The target is an HTH marR-type domain-containing protein from Lactobacillales.

Target sequence: MDDIQLFRILGSISRKATTEMNGLVRDLGLDNNLFLYLLRIAENEGLNQVDLSNLLQIDKTTLSRGLKKLEILGYIEKRTGSENKKYKQLFTTIKGSEVANVVANLERDYVNSSLKELNQADKVKLAKILSNIS

Starting minibinder: MLKVIRLKDEEAFKEAEKALKEFVKEGKLEIKYENEKNGLLILRAKKTGITFARNRYNGKLFVLIIDLENPEGYEPLEGISIEKFKKIVEEHLQ

Here is the predicted structure of the unmutated complex.
């Protein structure tokens, strides 16, 4: 297996995971990767849009559309920070946190199933290798 | 509308899960995902999504019902009876 094929495998694993998750969360309005945005906000309340764009490695326009959808659904709210008035801080609403709880459970189930054949030592080694190239 | 339903007690939730699965047997709901060990069940009808789940912080069960045509809004329903729960579900299956 050459290096190009190795990178293609990494991409395939990521795309398969997001495809499965998007299907599971569609009825919550969280398909098109919106579940990722909601989870990252729930995990990192107070981040602004620029921070979140960098964390997710996606372009600002795509994120902006997704955040607007999450706001319309009532899952997130924006608050003005005292120090950075250009970009508002992102928080889950009570409704959004209820939904994020379900999505987090689904993500955990998917990950546990996907990694069930790996022992802990392999997971630690894999995490180190991937962090060196991410 | 997203309804978040908390029934009276664990026994009522067992009855609720049983009722939801009876609707599946009747062809009124489709199971989209189930993990029985984690108490997670996701169901679909034409206009409605139903999720039976356990809260990861306090361990208590709850049910989400979302109107897929009008998903905006939030209505928590606390301590409701299994009979009222069944009526709510039936209204969403029409």
């Amino acid at each position: 297996m050459d290096d190009i094929q190795l990178f293609r495998i990494l991409g395939s694993i990521s795309r398969k995971a997001t495809t499965e998750m998007n299907g599971l969360v569609r009825d919550l309005g969280l398909d098109n990767n919106l579940f990722l945005y909601l989870l990252r906000i729930a995990e990192n309340e107070g981040l602004n849009q620029v921070d979140l764009s960098n964390l997710l490695q996606i372009d600002k326009t795509t994120l902006s559309r997704g955040l607007k959808k999450l706001e319309i659904l009532g899952y997130i709210e924006k608050r003005t920070g005292s120090e950075n008035k250009k970009y508002k801080q992102l928080f889950t609403t009570i409704k959004g946190s209820e939904v994020a709880n379900v999505v987090a459970n689904l993500e955990r189930d998917y990950v546990n199933s996907s990694l069930k054949e790996l022992n802990q030592a392999d997971k630690v080694k894999l995490a180190k290798i991937l962090s060196n190239i991410s | 509308m997203l309804k978040v339903i908390r029934l009276k007690d664990e026994e009522a939730f067992k009855e609720a899960e049983k009722a939801l699965k009876e609707f599946v047997k009747e062809g009124k709901l489709e199971i989209k995902y189930e993990n029985e060990k984690n108490g997670l069940l996701i169901l679909r009808a034409k206009k409605t999504g139903i999720t039976f789940a356990r809260n990861r912080y306090n361990g208590k069960l709850f049910v989400l019902i979302i109107d897929l045509e009008n998903p905006e809004g939030y209505e928590p329903l606390e301590g409701i009876s299994i009979e009222k729960f069944k009526k709510i579900v039936e209204e969403h299956l029409q």

All structures here are predictions, and every effect on binding is computed from them rather than measured.

Round 1 edits the binder's sheet: N to S at position 35, L to I at 40 and R to N at 56. N35 hydrogen-bonds to target D109, L40 rests on target N105 and L106, and R56 meets target N101 and A104. Computed binding rises sharply, making this the incumbent. S35 keeps the hydrogen bond, I40 lies against L106 and D109, and N56 only grazes the target. The credit cannot yet be divided.

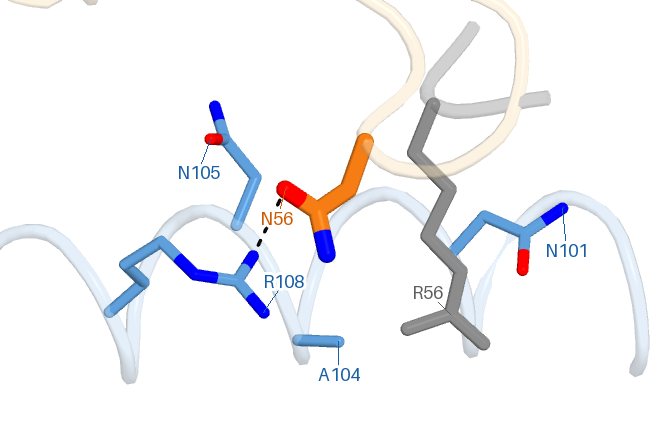
R to N at position 56 near target N101, A104 and N105, with the old side chain gray, the new one orange and the target blue. Here and below, any dashes link polar atoms that lie close in one sampled model; the text follows the consensus of the predictions, so the two can differ.

Round 2 tries I to Y at position 42, I to L at 66 and P to D at 71. The old residues touch target L24 and L106, L28, and L73 and K95, respectively. The variant ranks far worse and is dropped. No reliable pose emerges; added bulk or charge against these leucines may be responsible.

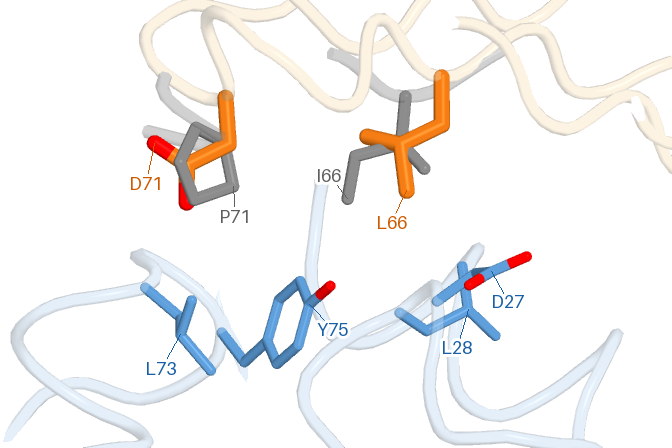
P to D at position 71 and I to L at 66, with target D27, L28, L73 and Y75.

Round 3 changes Y to H at position 33, a strand site touching target L24 and hydrogen-bonding to D109. The result is a predicted gain and a new incumbent. H33 stays on L24 but gives up the bond, which appears dispensable. The contacts do not explain the improvement.

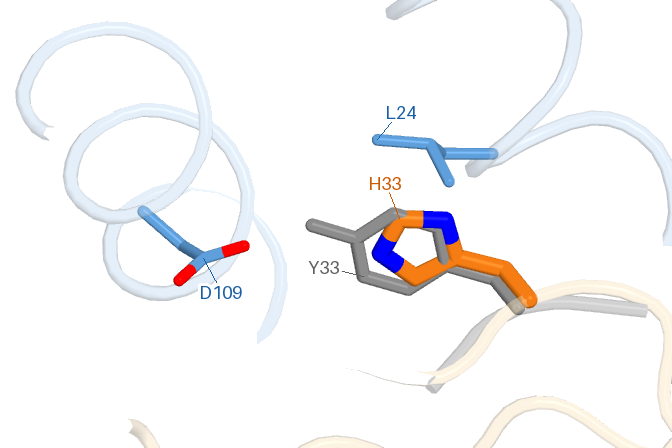
Y to H at position 33, with target L24 and D109.

Round 4 combines L to Q at position 2, S to E at 35 and R to E at 44. The originals pack on target K95, hydrogen-bond to D109 and form a salt bridge with D27, respectively. This set underperforms badly in silico and is discarded. Its pose is uncertain, but both new glutamates replace partners of aspartates, so repulsion is plausible.

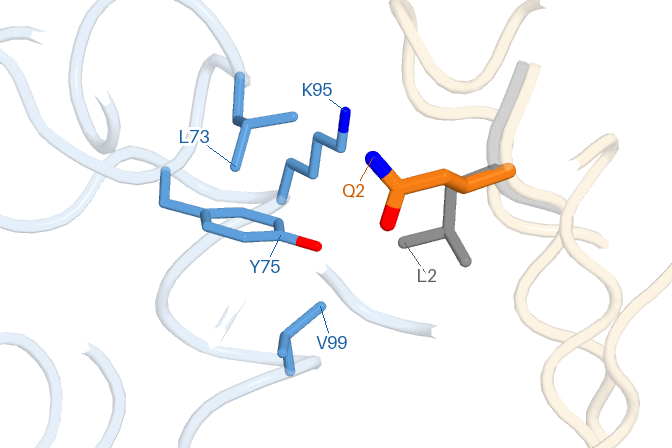
L to Q at position 2, overlaid on the earlier pose, with target Y75, K95 and V99.

Round 5 brings L to Y at position 2, G to Y at 49 and P to L at 71. L2 touches target K95, G49 skims D27, and P71 meets L73 and K95. Computed binding falls steeply, so the incumbent stays. Y2 adds target Y75 and V99, and Y49 reaches D27 and L28, but L71 leaves L73, and binder I42 and L64 lose their leucine partners. The larger side chains may disturb existing packing.

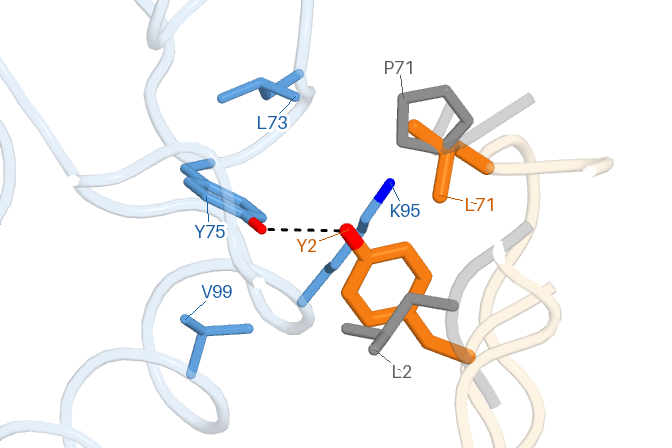
L to Y at position 2 and P to L at 71, with target L73, Y75, K95 and V99.

Round 6 takes L to F at position 2, L to F at 43 and R to K at 54. L2 lies on target K95, L43 brushes D27, and R54 has a backbone hydrogen bond to N105. The variant ranks worse and is set aside. F2 picks up target V99, but K54 has no stable contact and binder L64 leaves target L28 and V102, perhaps a poor trade.

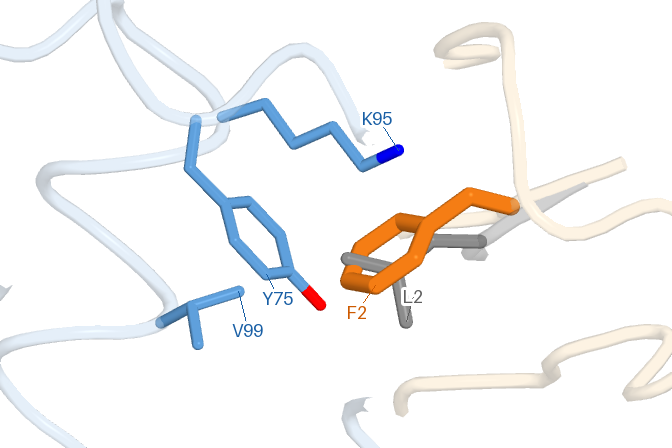
L to F at position 2, with target Y75, K95 and V99.

Round 7 tests Y to F at position 57, G to E at 73 and Y to F at 74. Y57 grazes target R108, G73 makes a backbone hydrogen bond to K95, and Y74 covers I94, K95 and E98. A large predicted loss rules the set out. F57 packs on R108 and F74 keeps its partners, but E73 loses the bond and binder P71 leaves target L73. The loop may need glycine's conformational freedom.

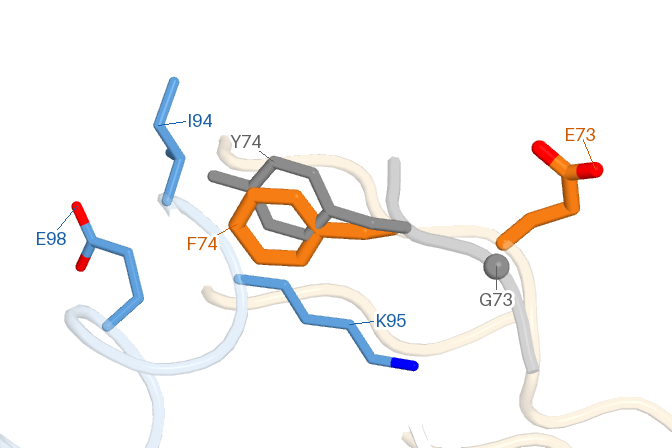
Y to F at position 74 and G to E at 73, with target I94, K95 and E98.

Round 8 swaps F to E at position 62, on a strand facing target V102. Computed binding holds about level, and the incumbent is retained. E62 sits near the like-charged target E98, while binder residues 55 to 57 gain contacts around target N101, A104 and N105. These may offset each other, and the ring seems inessential.

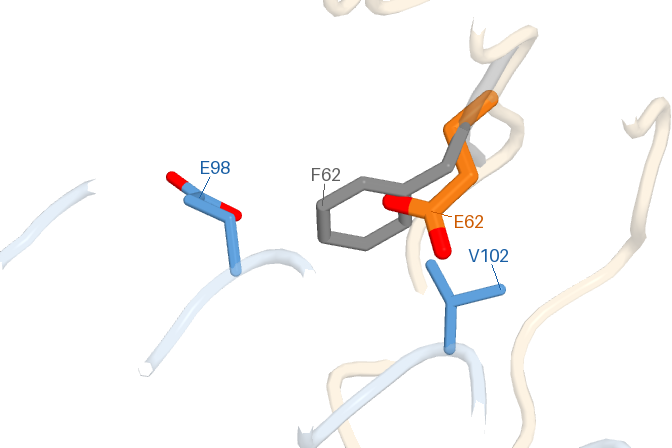
F to E at position 62, with target E98 and V102.

Round 9 changes E to P at position 72, a loop residue just brushing target I72 and K95. The edit is expected to reduce affinity greatly and is rejected. P72 touches as lightly as before, but binder P71 loses target L73, and binder L64 loses L28. A second consecutive proline probably constrains the loop unfavorably.

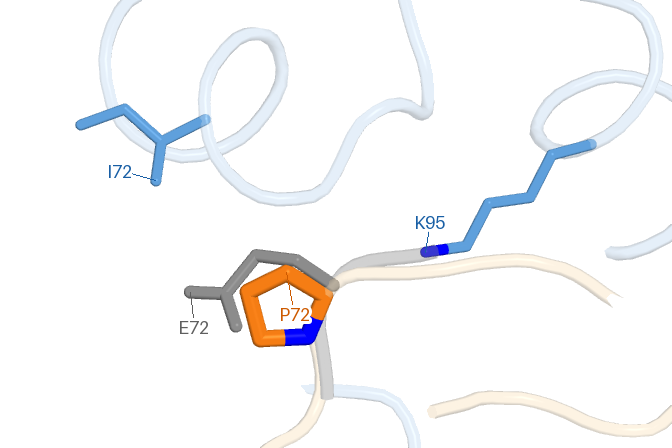
E to P at position 72, with target I72 and K95.

Round 10 makes T to R at position 51, G to L at 73 and L to E at 77. T51 lightly touches target L28 and V102, G73 bonds to K95, and L77 has no lasting target contact. The design ranks far below the incumbent and is dropped. Without a trustworthy pose, the suspects include a long, charged arginine beside a hydrophobic patch and, again, the missing glycine.

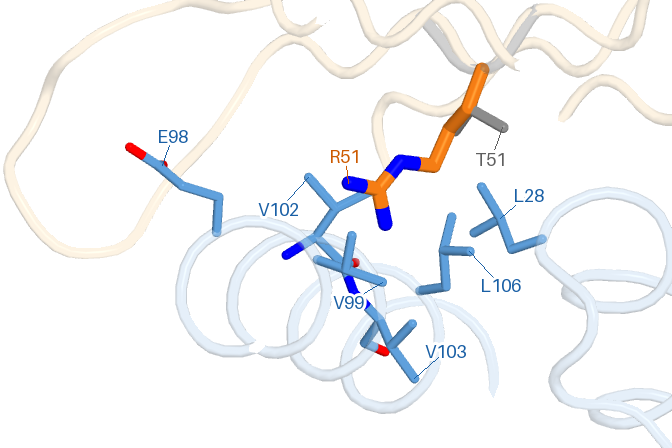
T to R at position 51, overlaid on the earlier pose, with target L28, V99, V102 and L106.

Round 11 offers L to Y at position 2, R to K at 44 and L to Y at 68. L2 contacts target K95, while R44 and L68 both meet D27. Computed binding drops heavily, and nothing is kept. The placement is unreliable, though two added rings could crowd the interface.

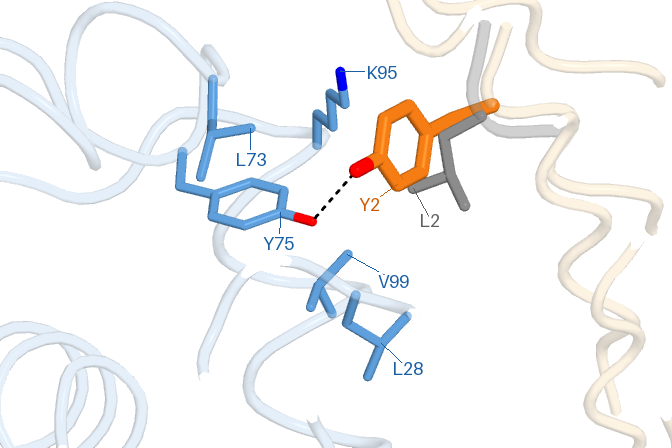
L to Y at position 2, with target L73, Y75, K95 and V99.

Round 12 introduces N to K at position 38, R to H at 44 and I to Y at 66. N38 hydrogen-bonds to target D109, R44 pairs with D27, and I66 skirts D27, L28 and Y75. The incumbent survives, as the variant ranks much worse. No dependable pose is found; histidine would probably weaken the salt bridge, and tyrosine may not fit.

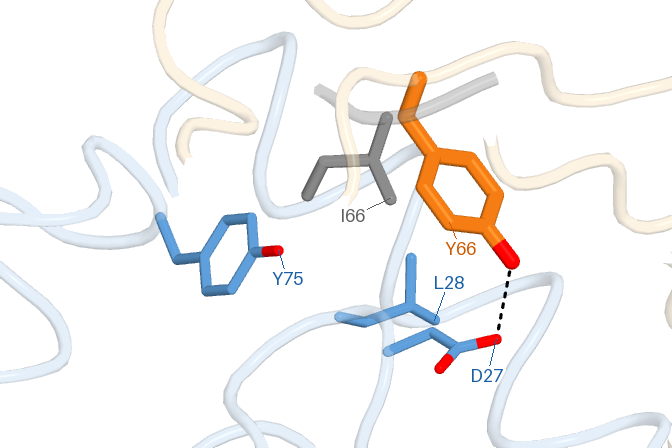
I to Y at position 66, with target D27, L28 and Y75.

Round 13 reverts N to R at position 56, a strand site currently without steady target contact. The predicted loss is large, so N56 stays. R56 finds no steady partner either, leaving the cause unexplained. Still, this lone edit suggests that asparagine contributed to the gain in round 1.

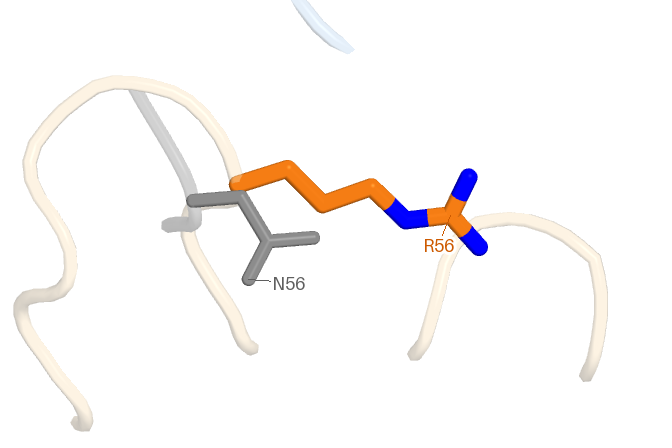
N to R at position 56, with the old binder overlaid on the new pose and no target residue near enough to draw.

Round 14 groups H to D at position 33, L to K at 68 and Y to F at 74. The old residues lie on target L24, on D27, and on I94, K95 and E98, respectively. The trio underperforms by a wide margin in silico and is abandoned. K68 gains a salt bridge to D27 and F74 holds its contacts, but D33 approaches target E20, and binder S35 and N38 lose their bonds to D109. Acid beside acid may outweigh the new bridge.

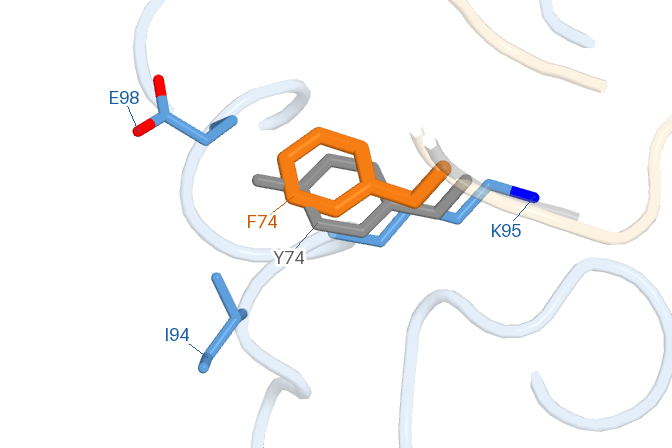
Y to F at position 74, with target I94, K95 and E98.

Round 15 applies H to F at position 33, N to I at 38 and F to N at 62. H33 touches target L24, N38 hydrogen-bonds to D109, and F62 rests on V102. Computed binding goes up, and this becomes the incumbent. In a shifted pose, F33 spans target L24 and L106, I38 packs on N105 and D109, and N62 just reaches E98. Binder K32 and T51 now engage target D27. Better hydrophobic coverage may help, though no edit is isolated.

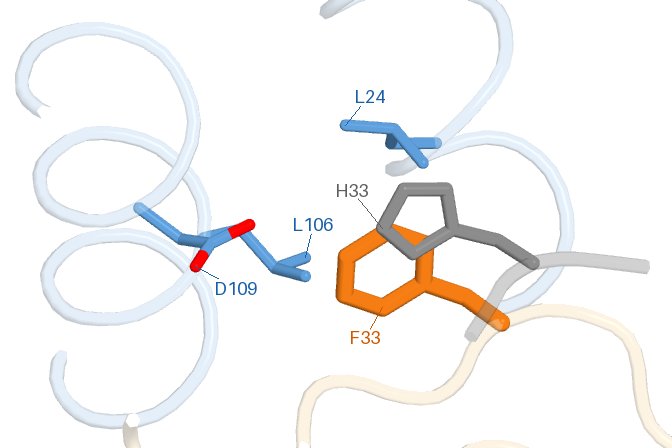
H to F at position 33, with target L24, L106 and D109.

Round 16 tries K to I at position 3, F to H at 33 and I to N at 38. K3 has no stable target contact, F33 covers target L24 and L106, and I38 meets N105 and D109. The variant ranks worse and is not kept. The pose moves again, I3 finds no partner, H33 loses L106, and N38 regains its bond to D109. This suggests that N62 alone does not explain the previous gain.

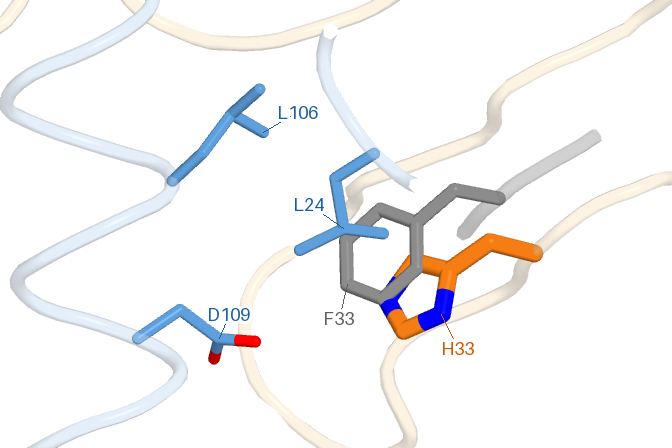
F to H at position 33, with target L24, L106 and D109.

Round 17 changes L to H at position 64, on a strand against target V99 and V102. Computed binding plunges, and leucine stays. H64 keeps V102 and hydrogen-bonds to the backbone of target E98, but loses V99. A polar ring is probably a poor match for two valines.

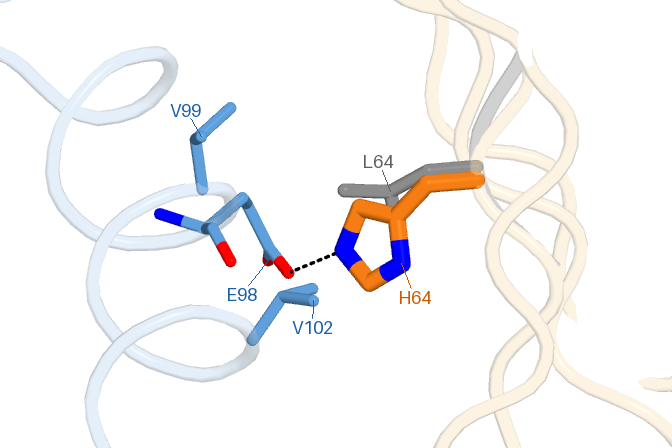
L to H at position 64, with target E98, V99 and V102.

Round 18 combines I to N at position 38, N to R at 56 and N to E at 62. I38 packs on target N105 and D109, N56 has a backbone bond to N105, and N62 grazes E98. The set is expected to reduce affinity and is discarded. N38 bonds to D109, R56 keeps the backbone bond, and E62 nears the acidic E98. Round 8 tolerated E62, so the reversions at 38 and 56 are likelier causes.

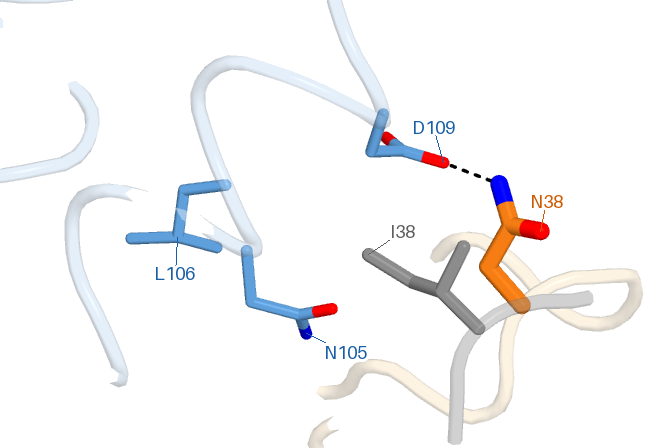
I to N at position 38, with target N105, L106 and D109.

Round 19 makes R to M at position 44, L to M at 68 and P to V at 71. R44 now only skims target D27, L68 lies on L28 and G29, and P71 meets L73 and K95. A predicted loss leaves the incumbent in place. M44 packs on D27 and the other two keep their partners, while binder K32 loses D27. Such modest changes do not clearly explain the result.

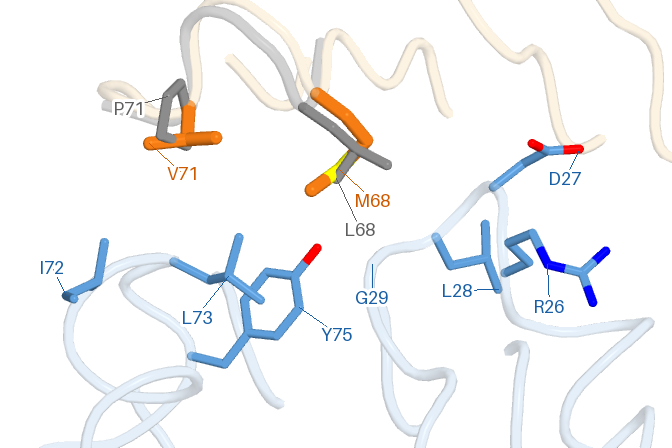
L to M at position 68 and P to V at 71, with target D27, L28, G29 and L73.

The best design comes from round 15. It ranks far above the start, has a confidently predicted interface, and differs by F33, S35, I38, I40, N56 and N62.

Final sequence: MLKVIRLKDEEAFKEAEKALKEFVKEGKLEIKFESEKIGILILRAKKTGITFARNNYNGKLNVLIIDLENPEGYEPLEGISIEKFKKIVEEHLQ

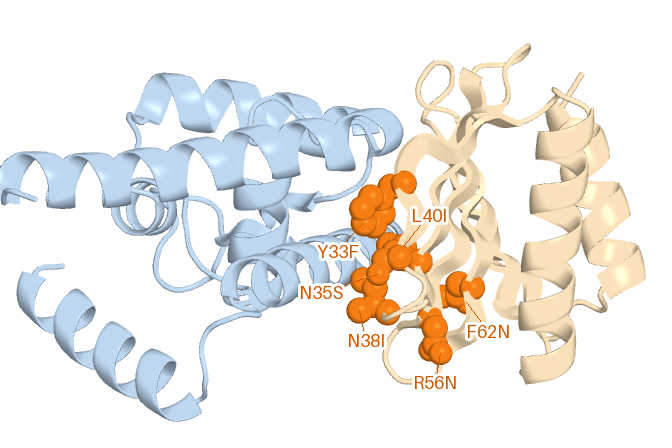
The final complex, with the target pale blue, the binder pale orange and side chains changed from the start as orange spheres.

The predictions favor a sheet that lays hydrophobic side chains along the target's helices: F33, I40 and I42 around target L24 and L106, and L2 and L64 around V99 and V102. Leucine over histidine at binder position 64 is the clearest case. Near target D109 they favor a small hydrogen-bonding S35 with nonpolar I38, although both arrived with other edits. At binder position 56 they prefer asparagine to arginine, while position 62 appears tolerant.

They also favor preserving the binder's P71, E72 and G73 loop beside target L73 and K95, with Y74 over target I94, K95 and E98, and binder R6 paired with E98. They argue against proline at binder position 72 and, less certainly because the edits came in groups, against rings at position 2, replacing R44, and acids at positions 33 and 35. A new hydrogen bond or salt bridge is no guarantee of a predicted gain, especially when existing contacts are lost to make it.